# Redesigning an antibody against a PTS sugar transporter subunit

The target is PTS sugar transporter subunit IIB from Treponema phagedenis.

Target (residues named without a prefix): MKILIVCGSGLGSSFMMEMNVKNILEAEGISGIEVDHTDLSSAKGMQADLYIGTRDITNQFTDFPGEILSLSNMIDKDYIKTELLKKLKEMNVI

Starting antibody Fv (heavy chain H: and light chain L:, each numbered sequentially): VH: QVQLVQSGAEVKKPGASVKVSCKASGYNILSALQHWVRQAPGQGLEWIGEFLPDKGIRNYNEKFKSKATMTVDTSTNTAYMELSSLRSEDTAVYYCASIYVDPDDDFAMYWGQGTLVTVSS VL: DIQMTQSPSSLSASVGDRVTITCSASSSVDAVYWYQQKPGKAPKLLIYDDGYLMSGVPSRFSGSGSGTDYTFTISSLQPEDIATYYCQQEHDDLYTFGQGTKVEIK

Modelled complex:
Amino acid sequence: MKILIVCGSGLGSSFMMEMNVKNILEAEGISGIEVDHTDLSSAKGMQADLYIGTRDITNQFTDFPGEILSLSNMIDKDYIKTELLKKLKEMNVI
Amino acid sequence: QVQLVQSGAEVKKPGASVKVSCKASGYNILSALQHWVRQAPGQGLEWIGEFLPDKGIRNYNEKFKSKATMTVDTSTNTAYMELSSLRSEDTAVYYCASIYVDPDDDFAMYWGQGTLVTVSS
Amino acid sequence: DIQMTQSPSSLSASVGDRVTITCSASSSVDAVYWYQQKPGKAPKLLIYDDGYLMSGVPSRFSGSGSGTDYTFTISSLQPEDIATYYCQQEHDDLYTFGQGTKVEIK
């Protein structure tokens, strides 16, 4: 399974968002999930099972070949964890 | 323990080059986001660039694009920054920094101790 | 290039005081970071992505803002908080520091 973080922001913010998601999965004992990040234009040429971004980015998604998780912020680790785990349960991954 | 150890102070003449090293211990430099920052004596911080070795992405401050070159040697777990065509206004303390996350911990930003580069005739 | 104007350039306050530092960007930025630097030491990242505290950073430190105007606050100044503080913006894979604010105890 692959999660792709789609960012419109710079590399530092993108790297930190990717690391937050990876850290949550590791802390929850969830294995077998690849996490990476990309920009919106590159994301259209990439395949992933779950695309994660803020609402301003995910609102620009059209015809993507996977699930979409829109977050109100990518900073609050507890919020991100709650929403990520809920989505993974809905997808029958966990 | 995580540690960044930089090479020692350097004295250079105008027009020379210098290569500052930044050896990482306790983590793999390929898995971290590297930054280089300088601080002239009595002055504030100035960002030079960032390098994500895992993806081969380098972003430089426009001021430093033709002066600085960031590289990594994975066999020695060491980051490098080379400065060319040195001028007296390049006299500063040069810092490396890494953003890294141990899978068992929150992420952190680690800093080297700084390397003083003095450019004088 | 985006300029970051940090204010004030220095301040003097008593232990227990609320301290506020502002940064204004010349145009909208994606994120703002806050650093502490004690004399003779490397900087230390306190706050990332506008308002998120790094692990181990005391809760008396906070950041807020969006767009061009950003604020850093120490809710109750402590003796160990004597340092120079820097904001740093991130926009389009580029970073710019503010000029710094020197905080002293009166």

Every structure and outcome here is a computed prediction, not a measurement.

## Design 1: H:I99T and H:P103D

Would H:I99T with H:P103D be a step backward for this binder?

Result: No, the prediction is more like standing still. Threonine at H:99 rests against Phe15 as isoleucine does, while H:Asp103 gives up proline's contact with Glu26. Elsewhere, H:Lys55 gains a salt bridge to Glu18 but approaches the like-charged Lys22. The parent sequence, meaning the best design so far, stays unchanged.

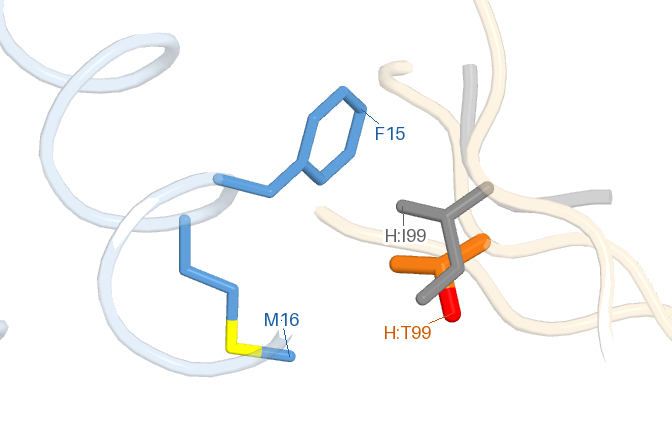
H:I99T beside Phe15 and Met16, with the old side chain gray, the new one orange and target residues blue. Only one of the repeated predictions is pictured each time, with dashes for its possible hydrogen bonds; the text follows the consensus of the predictions, so the two can differ.

## Design 2: H:I99F and L:E90S

If we introduce H:I99F and L:E90S, should we expect the binder to improve?

Result: No, expect no meaningful change. H:Phe99 still meets Phe15. L:Ser90 loses glutamate's hydrogen bonds to Ser13 and the Leu11–Ser13 backbone, and the contacts do not explain why this costs so little. Neither change is kept.

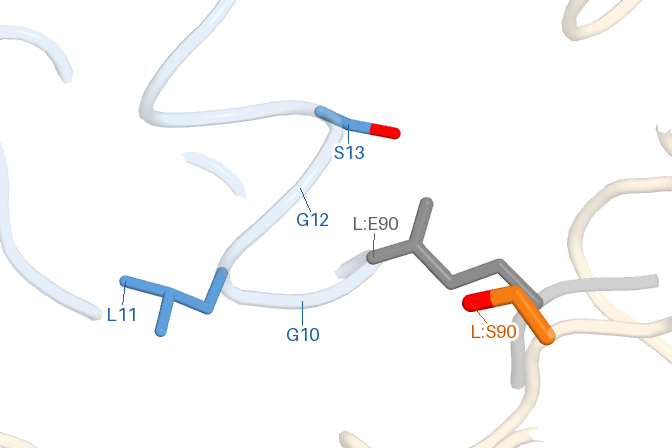
L:E90S beside target Gly10, Leu11, Gly12 and Ser13.

## Design 3: H:I99L and L:Y33L

Is H:I99L with L:Y33L predicted to improve on the parent sequence?

Result: Yes, an improvement. In CDR-H3, H:Leu99 reaches Met16 as well as Phe15, while L:Leu33 drops tyrosine's hydrogen bond to Ser13 and its contact with Met16. Leucine at H:99 may fit this hydrophobic helix surface better, though neither change is tested alone. Both carry forward.

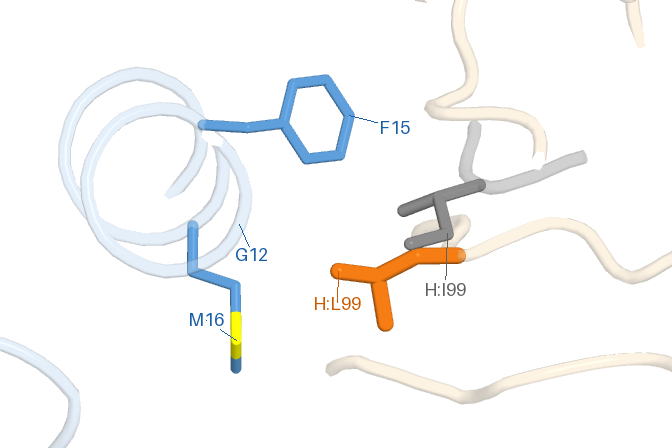
H:I99L with target Gly12, Phe15 and Met16.

## Design 4: H:F107V, L:Y48L and L:D92T

True or false: relative to the parent sequence, H:F107V, L:Y48L and L:D92T would favor binding.

Result: False; predicted binding is essentially unaffected. H:Val107 still touches Met16, and the framework residue L:Leu48 keeps Met16 and Ile75, so smaller hydrophobic groups seem adequate for these contacts. L:Thr92, like the aspartate it replaces, only grazes the loop around Gly8. The parent sequence stands.

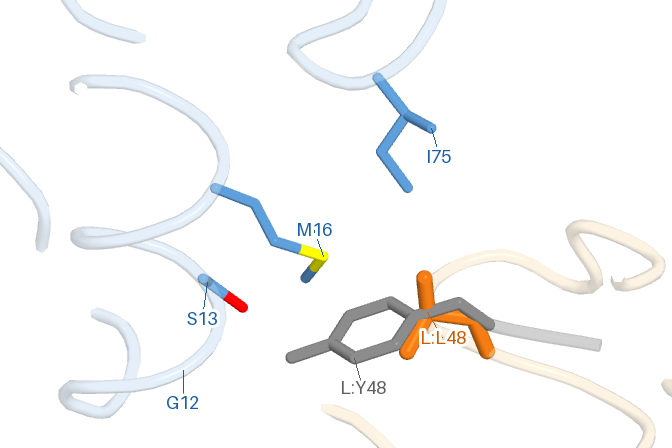
L:Y48L near target Gly12, Ser13, Met16 and Ile75.

## Design 5: H:L33V, H:F107I and L:Y48F

Would H:L33V, H:F107I and L:Y48F be a step backward?

Result: Yes, predicted binding worsens. H:Val33 keeps Leu11 and Phe15, and H:Ile107 keeps Met16, but L:Phe48 loses Ile75. The unchanged H:Leu99 also trades Phe15 and Met16 for Gly12. Poorer hydrophobic coverage may be the cause, and all three changes are dropped.

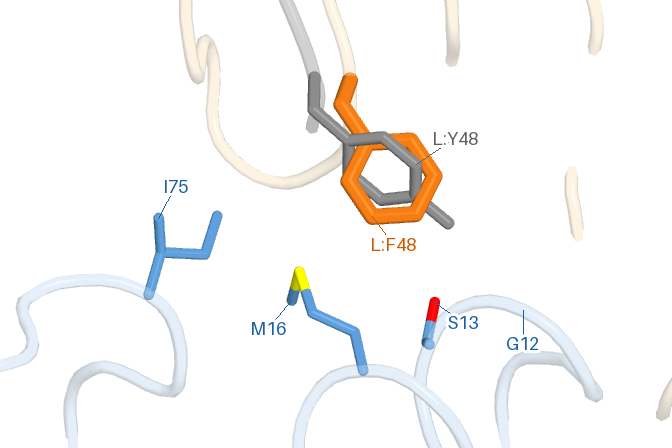
L:Y48F near target Gly12, Ser13, Met16 and Ile75.

## Design 6: L:D93Y

If we introduce L:D93Y, should we expect the binder to improve?

Result: Yes, improvement expected. Aspartate at this CDR-L3 position only hydrogen-bonds to the Leu11 backbone. Tyrosine lies along Gly8–Leu11, touches Asp39 and hydrogen-bonds to Ser14 and the Cys7 backbone, while its main chain pairs with that of Ser9. Glycines leave a loop's backbone exposed, which probably suits a flat ring with a polar tip. The change carries forward.

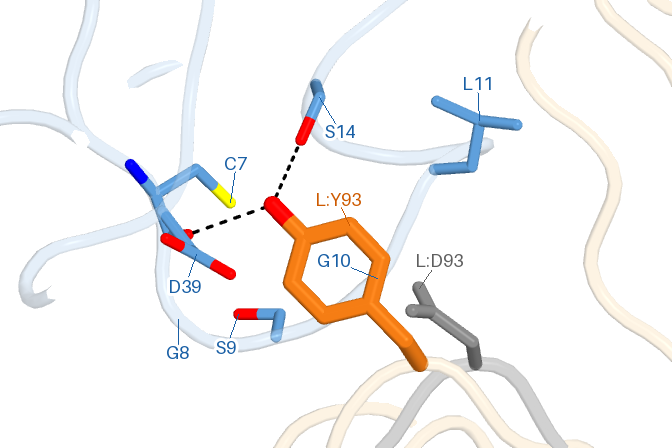
L:D93Y with target Cys7–Leu11, Ser14 and Asp39.

## Design 7: H:L52W, H:I57E and H:P103S

Are H:L52W, H:I57E and H:P103S predicted to improve on the parent sequence?

Result: Yes, an improvement. In CDR-H2, H:Leu52 touches Leu11 and Phe15, whereas the broader tryptophan spans Phe15, Glu18, Met19 and His37. H:Glu57 preserves isoleucine's contact with Leu11 and adds a hydrogen bond to His37. Neither proline nor serine at H:103 engages the target steadily here, so the CDR-H2 pair is the likelier source of the gain. All three carry forward.

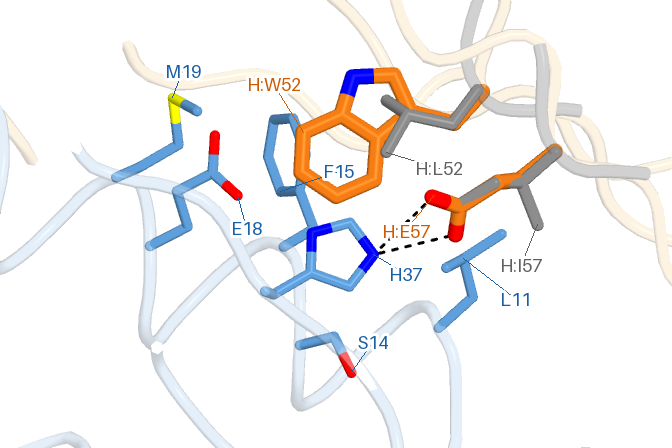
H:L52W and H:I57E with target Leu11, Phe15, Glu18, Met19 and His37.

## Design 8: H:E50R and L:Y95E

True or false: H:E50R with L:Y95E would favor binding.

Result: False; the pair is predicted to disfavor binding strongly. H:Arg50 touches Leu11 as glutamate does, but L:Glu95 loses tyrosine's hydrogen bond to the Gly12 backbone, and H:Trp52 loses Met19. Reversing one charge and adding another near the hydrophobic Leu11 may be hard to accommodate. Both changes are discarded.

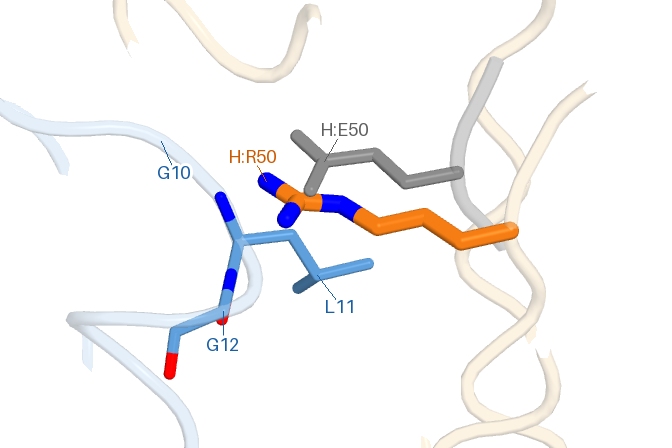
H:E50R beside target Gly10, Leu11 and Gly12.

## Design 9: H:L33E and L:Y93T

Would H:L33E with L:Y93T set this binder back?

Result: Yes, predicted binding worsens greatly. The variant cannot be placed reliably on the target, so its contacts are unknown. Judging from the parent sequence, glutamate would put a charge against Leu11 and Phe15, and threonine would remove the ring lying along Gly8–Leu11. Either could be costly, and neither is kept.

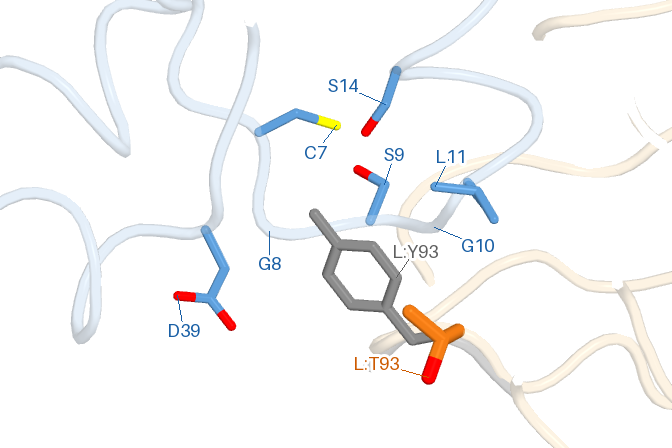
L:Y93T laid onto the earlier design's pose, with target Cys7–Leu11, Ser14 and Asp39.

## Design 10: H:F107L

If we introduce H:F107L, should we expect an improvement?

Result: No, expect a large decline. H:Phe107 by now covers Phe15, Met16, Met19 and Asn20, while leucine reaches only Phe15 and Met16. Neighbors shift too, with H:Leu33 and H:Glu50 losing Leu11. Valine is tolerated in Design 4, but the ring it replaces there touches only Met16, so size may matter more in the present interface. Phenylalanine stays.

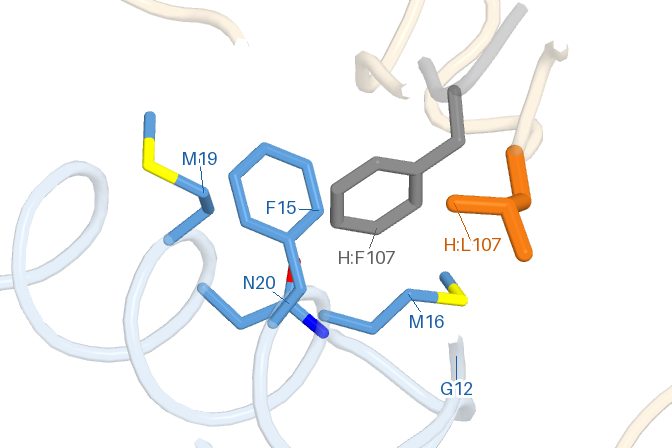
H:F107L with target Gly12, Phe15, Met16, Met19 and Asn20.

## Design 11: H:F107W and L:A31V

Is H:F107W with L:A31V predicted to improve on the parent sequence?

Result: Yes, an improvement. H:Trp107 retains phenylalanine's contacts and adds a hydrogen bond to Asn20, plausibly because indole combines a broad face with an NH donor. L:Val31 brushes Ser9 and Ser13, where alanine has no stable contact, and L:Asp30 and L:His91 gain hydrogen bonds to Ser9. Either change may contribute, and both carry forward.

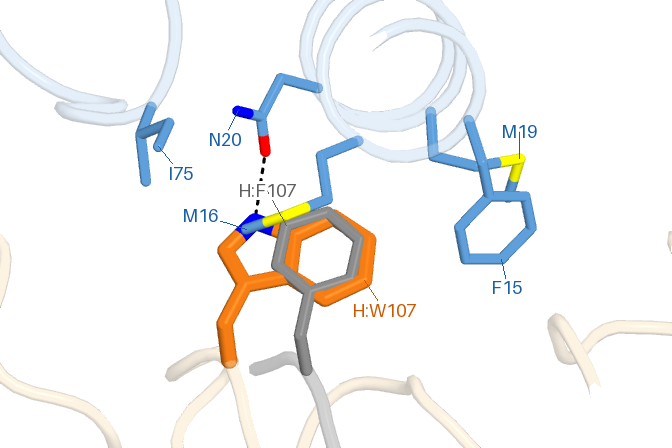
H:F107W with target Phe15, Met16, Met19, Asn20 and Ile75.

## Design 12: L:Y52N and L:Y93R

True or false: L:Y52N with L:Y93R would favor binding.

Result: False; the pair is predicted to disfavor it. In CDR-L2, L:Asn52 keeps Ile75 and adds a hydrogen bond to Asn73. L:Arg93, however, retains only the backbone pairing with Ser9, losing tyrosine's packing and its bonds to Cys7 and Ser14. That loss is the likelier cause. The parent sequence stands.

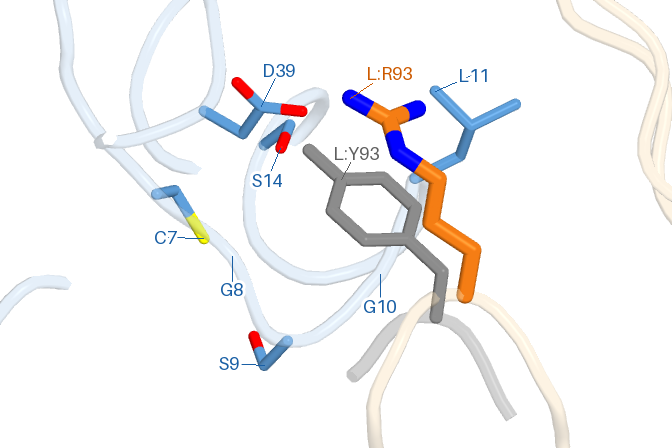
L:Y93R with target Cys7–Leu11, Ser14 and Asp39.

## Design 13: H:L99P and L:D30E

Would H:L99P with L:D30E be a step backward?

Result: Yes, predicted binding worsens sharply. No dependable model of the complex emerges. In the parent sequence, H:Leu99 sits against Phe15 and Met16, and L:Asp30 hydrogen-bonds to Ser9. Proline could distort CDR-H3, and the longer glutamate could misplace that bond. Both changes are dropped.

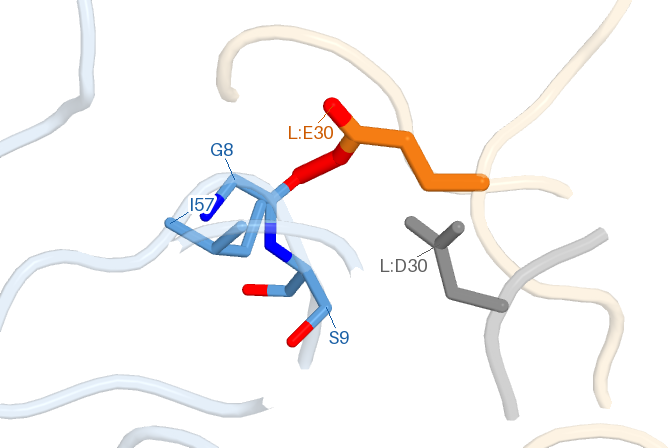
L:D30E with the target's Gly8, Ser9 and Ile57.

## Design 14: L:Y95L

If we introduce L:Y95L, should we expect the binder to improve?

Result: No, expect no meaningful change. Leucine loses tyrosine's hydrogen bond to the Gly12 backbone, but L:Glu90 picks one up there, perhaps compensating. This suggests that losing the bond does not by itself explain Design 8. Tyrosine stays.

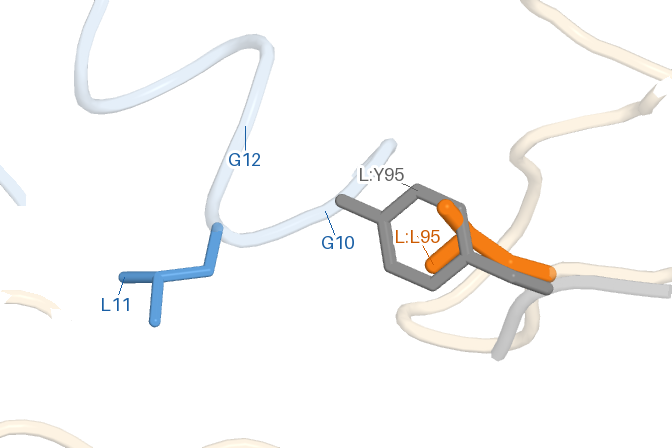
L:Y95L beside target Gly10, Leu11 and Gly12.

## Design 15: H:V101I

Is H:V101I predicted to improve on the parent sequence?

Result: No, the two are roughly equal. Valine at this CDR-H3 position has no lasting contact, while the longer isoleucine reaches Lys77. Touching a flexible lysine probably buries little extra surface. The change is not kept.

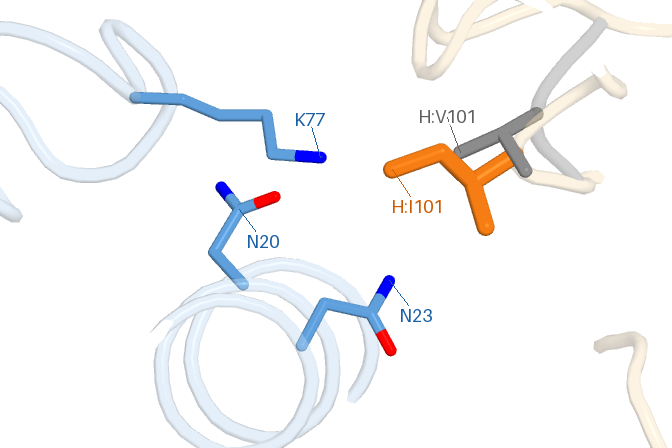
H:V101I near target Asn20, Asn23 and Lys77.

## Design 16: H:V101I and L:Y48Q

True or false: H:V101I with L:Y48Q would favor binding.

Result: False; predicted binding stays about the same. H:Ile101 this time meets Met19. L:Gln48 keeps Met16 but loses tyrosine's contact with Ile75 and its bond to the Ser13 backbone, while L:Asp50 gains a hydrogen bond to Asn73. These shifts may cancel out, and the parent sequence stands.

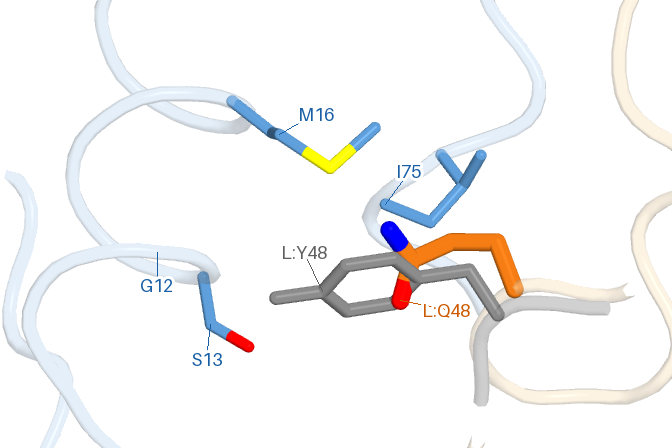
L:Y48Q near target Gly12, Ser13, Met16 and Ile75.

## Design 17: L:Y48M, L:L94P and L:Y95N

Would L:Y48M, L:L94P and L:Y95N be a step backward?

Result: Yes, predicted binding is far worse. L:Met48 holds only Met16, L:Pro94 loses leucine's faint touch on Ser9, and L:Asn95 loses the Gly12 bond. Hydrogen bonds from H:Glu50 to Gly12 and L:Asp30 to Ser9 also vanish. Since L:48 and L:95 tolerate some replacements, proline reshaping CDR-L3 is a reasonable but unproven suspect. None of the changes is kept.

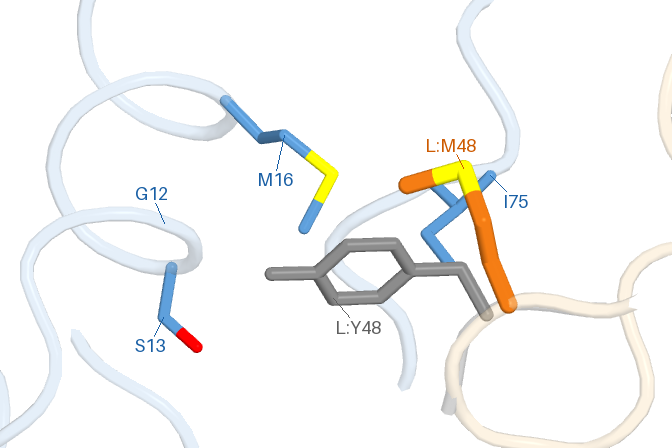
L:Y48M near target Gly12, Ser13, Met16 and Ile75.

## The best design

Design 11 is the overall best and is predicted to bind far better than the start. It carries H:L52W, H:I57E, H:I99L, H:P103S, H:F107W, L:A31V, L:Y33L and L:D93Y.

Final sequence: VH: QVQLVQSGAEVKKPGASVKVSCKASGYNILSALQHWVRQAPGQGLEWIGEFWPDKGERNYNEKFKSKATMTVDTSTNTAYMELSSLRSEDTAVYYCASLYVDSDDDWAMYWGQGTLVTVSS VL: DIQMTQSPSSLSASVGDRVTITCSASSSVDVVLWYQQKPGKAPKLLIYDDGYLMSGVPSRFSGSGSGTDYTFTISSLQPEDIATYYCQQEHDYLYTFGQGTKVEIK

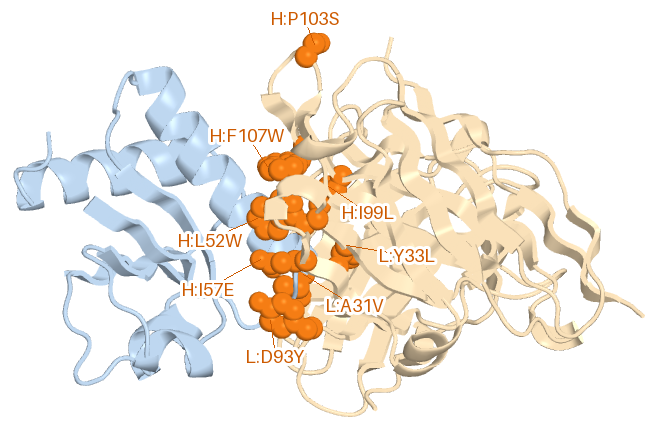
The final complex, with the target pale blue, the binder pale orange and side chains that differ from the start as orange spheres.

## What this target wants from a binder

The predictions favor broad hydrophobic coverage of the helix bearing Leu11, Phe15, Met16 and Met19, supplied by leucines at H:33 and H:99 and tryptophans at H:52 and H:107. Along the glycine-rich loop from Cys7 to Gly10, they favor tyrosine at L:93, which both packs and hydrogen-bonds. The case for aromatic rings is clearest at L:93 and H:107, where single changes isolate the effect.

Polar contacts surround this modelled core. H:Lys55 pairs with Glu18 and Asp36, H:Glu57 bonds to His37, H:Glu50 to the Leu11–Gly12 backbone, and L:Asp30 and the CDR-L3 main chain to Ser9. There appears to be more freedom at H:101, H:103, L:48 and L:95.

The predictions argue against shrinking H:107 to leucine and, less directly, against replacing L:Tyr93 with threonine or arginine. Though these appear only alongside other changes, they also discourage glutamate at H:33, arginine at H:50, and proline at H:99 or L:94.